Editing an antibody Fv against the toxin RelG

The binder, an antibody Fv, covered a patch near the N-terminus of the toxin RelG, made up of a short strand and the helices that follow it. The patch mixed hydrophobic side chains with charged and polar ones. Every structure described here was a model, and every effect on binding came from a calculation rather than an experiment.

Target sequence: MYKIIFTQRALKDWEKLSRENQNRIAKKLKEYAEEPLKYARKLINPKIGTYRFRIGDYRVIFDVNGENIVILRIGHRKEIYK

Starting binder: VH: EVQLVESGGGLIQPGGSLRLSCAASGFTFEFTAMSWVRQAPGKGLEWVSVIVADFGIQYADSVKGRFTISRDNSKNTLYLQMSSLRAEDTAVYYCARGRSGTMYYWGQGTMVTVSS VL: DIQMTQSPFTLSASVGDRVTITCRASQSIGNELNWYQQKPGKAPKLLIYAASSLQSGVPSRFSGSESGTDFTLTISSLQPEDFATYYCQQLYNTQRTFGQGTKVEIK

Co-folded model of the target and the binder:
């Protein structure tokens, strides 16, 4: 039901990922997008976004706008909050 | 060598439908960002749509609800299904492979003419 | 929405001239701007990305710069093969808006 939209920054993040991580993250994003708030955690300090998904060691930071999941950042947990 | 070859253009009446194809080779097609860009005769470039992997889809406002971008990764082919065509959709349609929105590789284009 | 205003619309110059083309964004876009060259009947070709980075294989006479929301493409010494139309494109948001183009004509 929800549509996934990449911001320009998220697109840059996506393209730096290995093929293996792209495949894994794509599978989980499709699953989570069916019920995004069920799988999301709200960020306490929303400096870089409102919500996150956790996919292994990777994080997907996003906002919700209507029926859109607007991806803001994708990256490894050690690097994404910097 | 990266190659992008568009096809499926032609003459169509207003309100008609047409499907464009873009055959891609020379790179790993899956999970890439692919775009359609059009150029009306004698006019500038206009971005039309992008697809990132098989799910990150966006459209220009001028085509929303009328055009559908899709891809078939098993055939390394990008598609643009156009419907409810208007005279102002008359253009050469390019497919482009981007990296972070920068379009490094372009096809040679296919002409779509929408005329009574 | 981000508008990209490109000027001049048409420019006539002689071989050897220094040519400048400007593109103004309606808001701050950082360095998220590309320049493309298009010759008649051909697809566009990337010249400059990230406002000032020269794409591989592009002659060094091409350069890009930025100041605030103003972006400039410079050809330091115009050559006969530089007769073309030049487009800027913002990549700050997903609109990916192109400027309207500048046609460079050789006198």
């Amino acid at each position: 039901m929800y549509k996934i939209i990449f911001t320009q920054r998220a697109l840059k993040d996506w393209e730096k990922l290995s093929r293996e991580n792209q495949n894994r993250i794509a599978k989980k994003l499709k699953e989570y997008a069916e019920e995004p708030l069920k799988y999301a955690r709200k960020l306490i300090n929303p400096k870089i976004g409102t919500y996150r998904f956790r996919i292994g060691d990777y994080r997907v930071i996003f906002d919700v706008n209507g029926e859109n999941i607007v991806i803001l950042r994708i990256g490894h947990r050690k690097e994404i909050y910097k | 060598e990266v190659q992008l070859v568009e096809s499926g253009g032609g003459l169509i009446q207003p309100g008609g439908s047409l499907r464009l194809s873009c055959a891609a080779s020379g790179f790993t097609f899956e999970f890439t960002a692919m775009s359609w860009v059009r150029q009306a005769p004698g006019k500038g470039l206009e971005w039309v749509s992008v697809i990132v992997a098989d799910f990150g889809i966006q459209y220009a406002d001028s085509v929303k609800g009328r055009f559908t971008i899709s891809r078939d990764n098993s055939k390394n082919t990008l598609y643009l299904q156009m419907s409810s065509l208007r005279a102002e959709d008359t253009a050469v349609y390019y497919c482009a492979r981007g990296r972070s929105g920068t379009m490094y590789y372009w096809g040679q284009g296919t002409m779509v003419t929408v005329s009574s | 929405d981000i508008q990209m205003t490109q000027s001049p619309f048409t420019l006539s110059a002689s071989v050897g001239d220094r040519v400048t083309i400007t593109c103004r964004a309606s808001q701050s876009i950082g360095n998220e701007l590309n320049w493309y060259q298009q010759k008649p009947g051909k697809a566009p070709k990337l010249l400059i990305y990230a406002a000032s980075s020269l794409q591989s294989g592009v002659p060094s006479r091409f350069s890009g710069s930025e100041s605030g929301t103003d972006f400039t493409l410079t050809i330091s010494s115009l050559q006969p093969e530089d007769f073309a139309t030049y487009y800027c494109q913002q990549l700050y948001n997903t609109q990916r808006t192109f400027g309207q183009g500048t046609k460079v004509e050789i006198k």

Residues are numbered sequentially along each chain, and binder residues are labelled heavy or light. On the target, Ile4, Ile5 and Phe6 lay in the strand, while Gln8, Leu11, Lys12, Trp14, Glu15, Arg19, Gln22, Asn23, Ala26 and Lys30 were helical. Each mutant was built on the baseline, the best design up to that point, and compared with it.

The first mutant combined heavy Gly56Asn and Ser100Leu. Gly56, in CDR-H2, grazed target Ile4 and Phe6, while Ser100, in CDR-H3, hydrogen-bonded to target Gln8 and Glu15 and lay against Lys12. This binder was predicted to bind far less avidly than the baseline. It could not be placed reliably on the target, so its contacts were unknown. Leucine lacks serine's hydroxyl and may have suited this polar spot poorly, though losing the glycine could also have mattered.

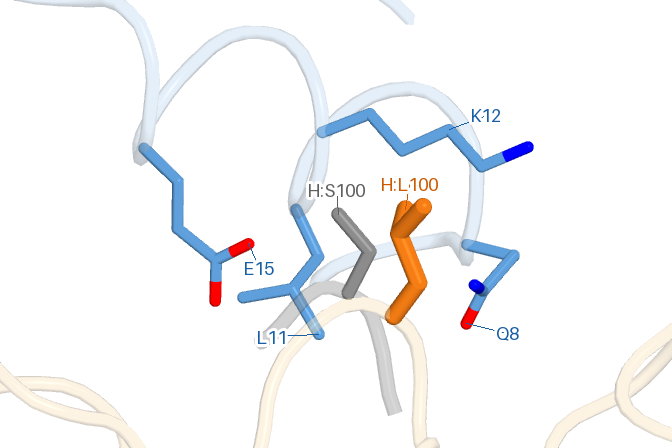
Heavy Ser100Leu laid onto the baseline pose near target Gln8, Leu11, Lys12 and Glu15, with the old side chain gray, the new one orange and target residues blue. Here and below, any dashes link polar atoms that lie close in one sampled model; the text follows the consensus of the predictions, so the two can differ.

Next came heavy Val52Tyr with Ile57Met, both in CDR-H2. Val52 nestled against target Phe6, Leu11 and Trp14, and Ile57 brushed Ile4 and Ile5. The model suggested that these edits might well weaken binding greatly. No trustworthy pose emerged, but a tyrosine ring was plausibly too large for the space that valine filled.

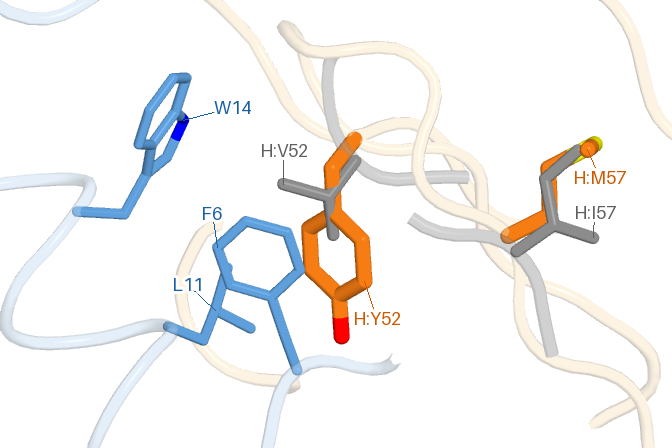
Heavy Val52Tyr and Ile57Met laid onto the baseline pose, with target Phe6, Leu11 and Trp14.

Heavy Val52Phe changed the same hydrophobic contact, alongside light Leu91Ser in CDR-L3, where the leucine only skimmed target Gln8. Against the baseline, the computed result was far worse, again without a dependable pose. Phenylalanine has no hydroxyl, so bulk was a likelier shared problem than polarity, although neither ring was tested alone.

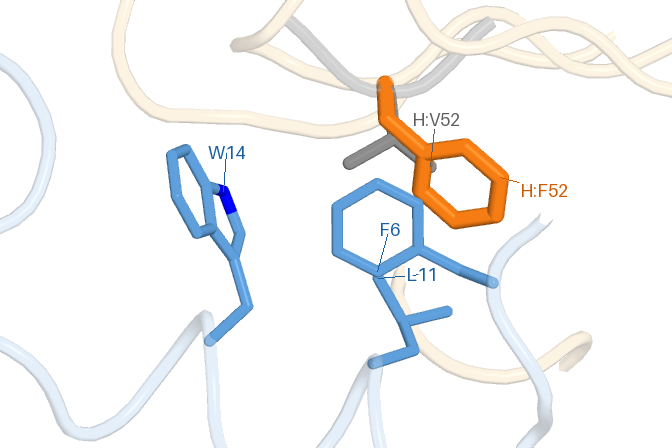
Heavy Val52Phe laid onto the baseline pose, with target Phe6, Leu11 and Trp14.

Heavy Ile57Tyr and Gln58Phe altered the stretch beside the target strand, where Ile57 made glancing contact and Gln58 rested on target Ile5. The mutant was expected to bind much less avidly than the baseline. Its position was uncertain; adjacent aromatic rings may have kept the loop from lying close to the strand.

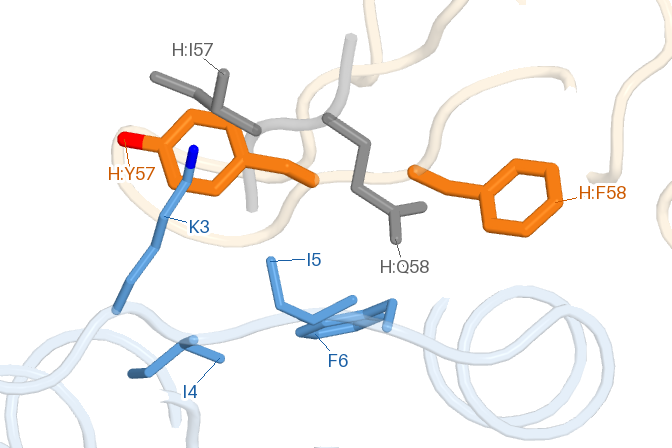
Heavy Ile57Tyr and Gln58Phe, with target Lys3, Ile4, Ile5 and Phe6.

Another mutant paired heavy Phe31Gly with Arg99Ser. Phe31, in CDR-H1, lay against target Trp14, Arg19, Gln22 and Asn23 and formed a backbone hydrogen bond to Trp14, while Arg99, in CDR-H3, leaned on Glu15. With these edits, predicted binding fell sharply. No convincing complex was found. Removing the ring presumably gave up a broad contact, and serine offered no positive charge near the glutamate.

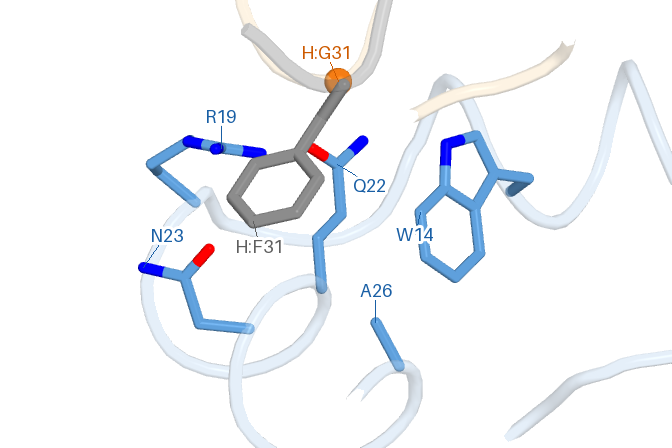
Heavy Phe31Gly, with target Trp14, Arg19, Gln22, Asn23 and Ala26.

Heavy Tyr104His was tried with light Leu91Asn. The tyrosine had no lasting contact with the target, and the leucine just reached target Gln8. The calculation rated this mutant about equal to the baseline, so it was not kept. Light Asn91 formed hydrogen bonds to Gln8, including one through the backbone, while heavy His104 stayed clear. The new bonds may only have repaid the cost of taking polar groups out of water.

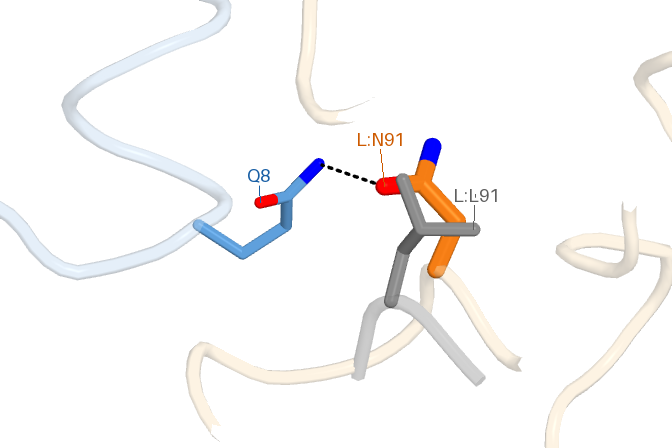
Light Leu91Asn, with target Gln8.

Heavy Phe55Tyr came with Ser100Gln. Phe55, in CDR-H2, spread across target Ile4, Phe6, Ala26, Leu29 and Lys30, and Ser100 made its hydrogen bonds to Gln8 and Glu15. The binder was predicted to be far less avid than the baseline, and its pose was unreliable. Tyrosine may have pushed a hydroxyl into a largely hydrophobic site, or glutamine may have been too long to stand in for serine.

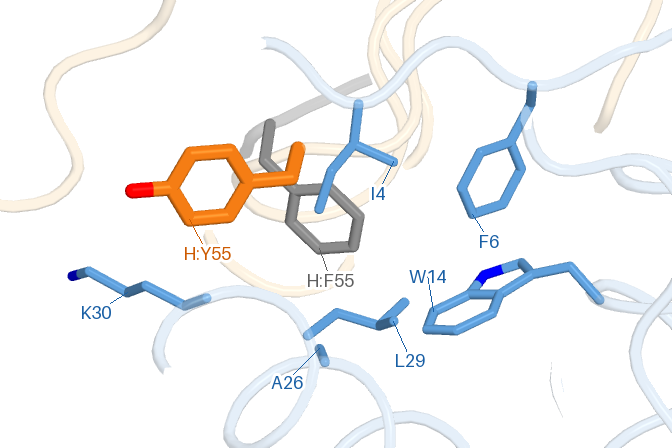
Heavy Phe55Tyr, with target Ile4, Phe6, Trp14, Ala26, Leu29 and Lys30.

Heavy Phe55Tyr was then paired with light Leu91Ile, replacing the same broadly packed ring and the leucine at the edge of target Gln8. Modelled binding was much weaker, with no settled pose. Its appearance in both mutants made the tyrosine the likelier cause, without proving it.

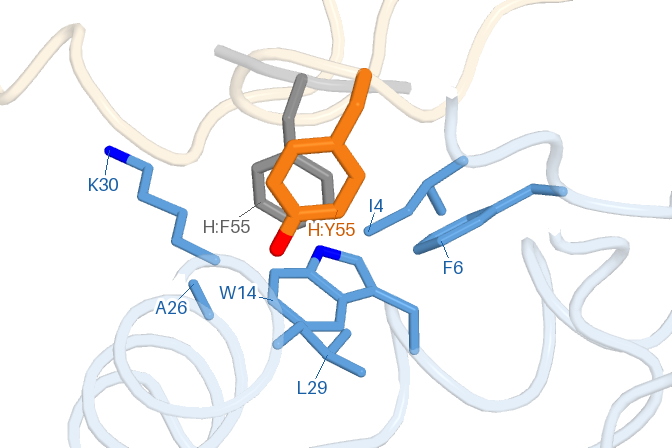
Heavy Phe55Tyr from the pairing with light Leu91Ile, beside target Ile4, Phe6, Trp14, Ala26, Leu29 and Lys30.

Heavy Ala53Leu and Phe55Leu enlarged an alanine that grazed target Trp14 and shrank the ring lying between target Phe6 and Lys30. The prediction put this mutant far below the baseline. Without a credible pose, crowding at position 53 could not be separated from a poor fit at 55.

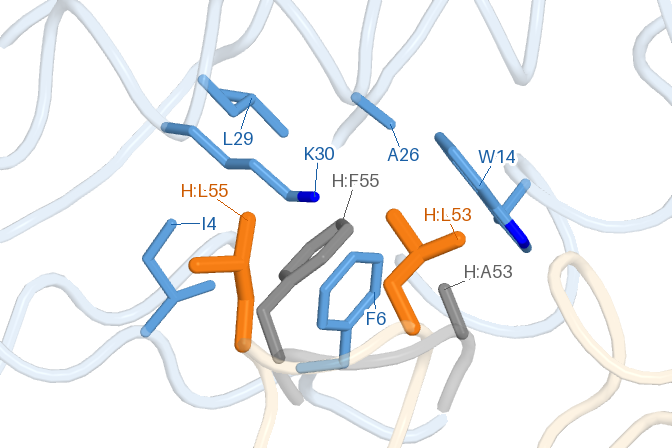
Heavy Phe55Leu and Ala53Leu, with target Ile4, Phe6, Trp14, Ala26, Leu29 and Lys30.

Heavy Met103Leu, in CDR-H3, and light Gln55Arg, in CDR-L2, changed residues that made no consistent contact with the target. This binder was expected to bind more avidly than the baseline, and it became the new baseline. Neither new residue touched the target steadily, so the contacts did not explain the gain.

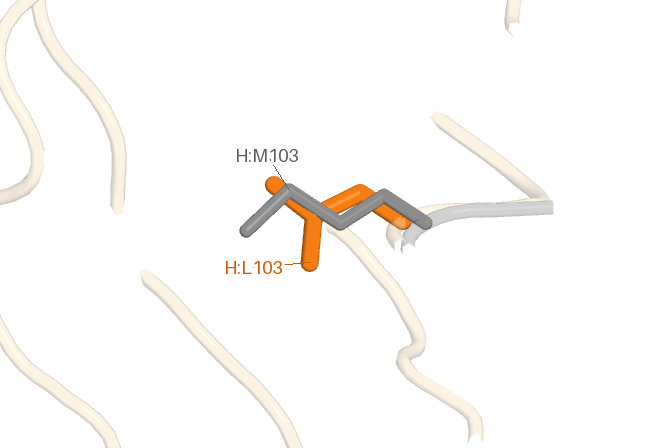
Heavy Met103Leu, with no target residue close enough to be drawn.

On that background came heavy Phe55Val and Gln58Asn. Phe55 now touched target Trp14 as well as Ile4, Phe6, Ala26, Leu29 and Lys30, and Gln58 sat on Ile5. The model indicated that binding might well strengthen, and both edits were carried forward. Val55 kept only Phe6 and Lys30, and Asn58 stayed on Ile5. Meanwhile heavy Ala53 settled against target Trp14, heavy Asp54 against Lys30, and light Thr94 against Ile5. The shorter side chains may have let neighbouring residues approach more closely, though neither edit could be credited alone.

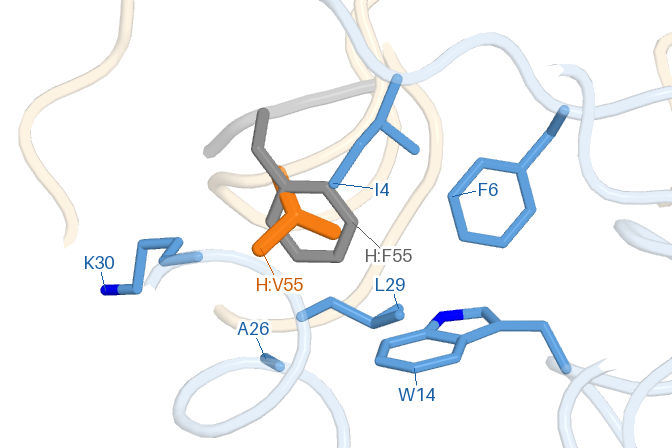
Heavy Phe55Val, with target Ile4, Phe6, Trp14, Ala26, Leu29 and Lys30.

Heavy Ala53Leu was then combined with Gly98Asp. Ala53 rested on target Trp14, and Gly98, in CDR-H3, was just within reach of Glu15. The computed outcome was far worse than the baseline. Leu53 touched Trp14 and Gln22, but heavy Phe31 lost its contacts with both, including its hydrogen bond. New hydrogen bonds from heavy Asn58 and Ser100 to the target backbone evidently did not compensate. Leucine probably displaced Phe31, and Asp98, still at the fringe of Glu15, may have added charge repulsion.

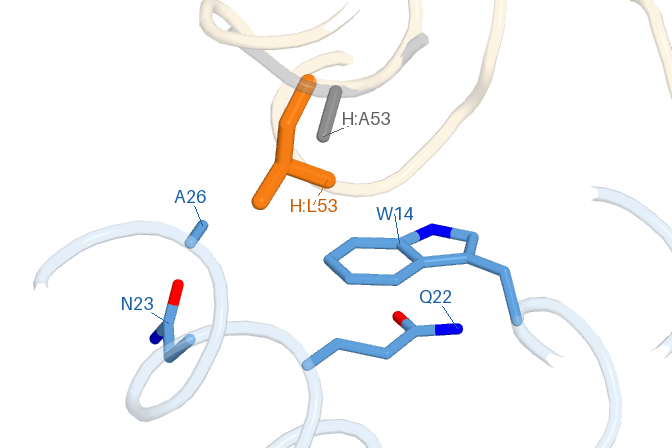
Heavy Ala53Leu, with target Trp14, Gln22, Asn23 and Ala26.

Heavy Asp54Thr accompanied light Leu91Phe. Asp54 lay against target Lys30 and formed a salt bridge with it, while Leu91 skimmed Gln8. The mutant was predicted to bind much less avidly than the baseline. Thr54 made no stable contact, and Phe91 gained a backbone hydrogen bond to Gln8. Heavy Phe31, Ala33 and Val55 also slipped off target Arg19, Leu11 and Phe6, respectively. The missing charge pair was a likely cause, although the added ring could have shifted the binder too.

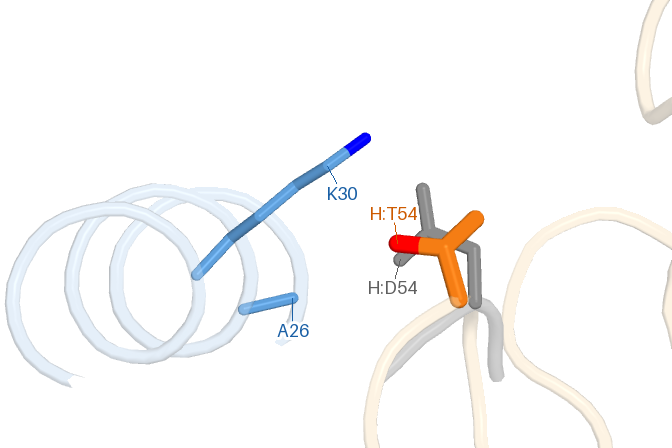
Heavy Asp54Thr, with target Ala26 and Lys30.

Heavy Gly98Leu was joined by light Asn93Asp, in CDR-L3. The glycine brushed target Glu15, and the asparagine had no persistent contact. With these edits, predicted binding improved, and the mutant became the baseline. Leu98 lightly touched Leu11 and Glu15, and Asp93 remained out of contact. Light Leu91 now pressed on target Gln8, while heavy Ala33 left Leu11 and heavy Ser100 left Lys12. Leucine may have steadied CDR-H3 or added hydrophobic cover, but these shifts gave no clear explanation.

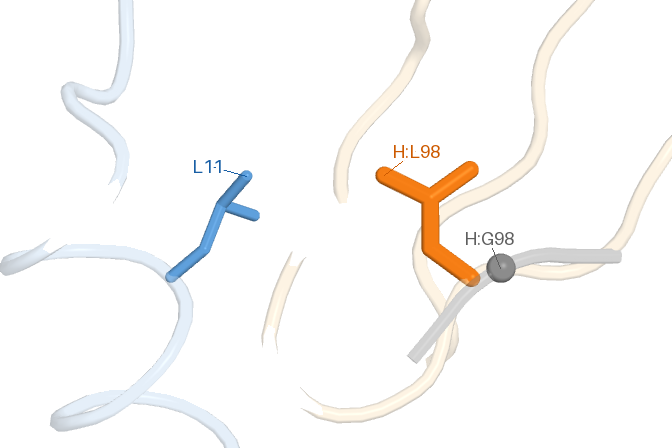
Heavy Gly98Leu, with target Leu11.

Heavy Val52Ile and Leu98Asn changed the valine against target Phe6, Leu11 and Trp14 and the leucine bordering Leu11 and Glu15. Compared with the baseline, the prediction was worse. Both new residues kept the same partners. Heavy Val55 gained target Leu29 and heavy Ser100 regained Lys12, but heavy Thr28 lost a hydrogen bond to Arg19. Even slight extra bulk at 52 may have nudged the binder, or asparagine may have suited position 98 less well.

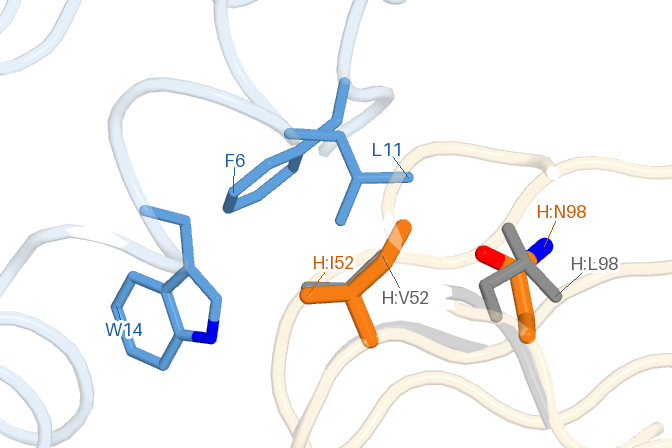
Heavy Val52Ile and Leu98Asn, with target Phe6, Leu11 and Trp14.

The best design overall carried heavy Phe55Val, Gln58Asn, Gly98Leu and Met103Leu, with light Gln55Arg and Asn93Asp. It was predicted to bind far better than the starting binder, and its interface was modelled with confidence.

Final binder: VH: EVQLVESGGGLIQPGGSLRLSCAASGFTFEFTAMSWVRQAPGKGLEWVSVIVADVGINYADSVKGRFTISRDNSKNTLYLQMSSLRAEDTAVYYCARLRSGTLYYWGQGTMVTVSS VL: DIQMTQSPFTLSASVGDRVTITCRASQSIGNELNWYQQKPGKAPKLLIYAASSLRSGVPSRFSGSESGTDFTLTISSLQPEDFATYYCQQLYDTQRTFGQGTKVEIK

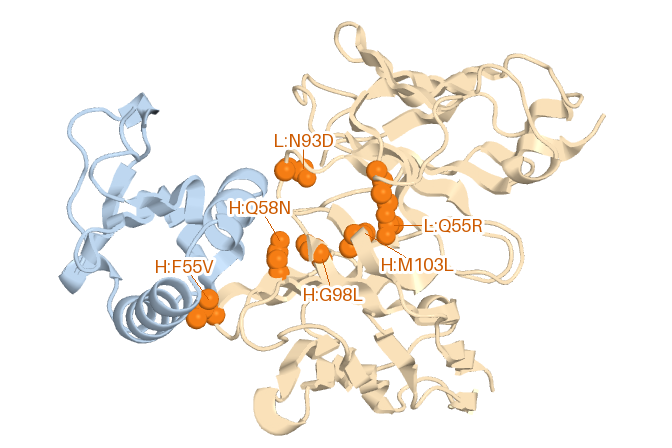
The whole final complex, with the target pale blue, the binder pale orange and side chains that differ from the start as orange spheres.

Because edits always came in pairs, the preferences at single positions remained inferences. On the hydrophobic surface around target Phe6, Leu11 and Trp14, the predictions favored compact side chains: valine at heavy 52 and 55 and alanine at 53, with the ring of heavy Phe31 spanning Trp14 to Asn23. Along the strand, they favored a close approach, with heavy Asn58 and light Thr94 on target Ile5 and a backbone hydrogen bond between heavy Ile57 and target Ile4.

Around that core, the favored design matched polar groups. Heavy Asp54 and light Glu32 formed salt bridges with target Lys30 and Lys12, heavy Thr28 and light Arg96 hydrogen-bonded to Arg19 and Gln8, and the small heavy Ser100 bonded to Gln8 and Glu15. At heavy 98, leucine fared best. The predictions argued against enlarging heavy 52, 53 or 100, placing tyrosine at heavy 55 or rings at both 57 and 58, putting an acid beside target Glu15, and giving up heavy Phe31 or Asp54.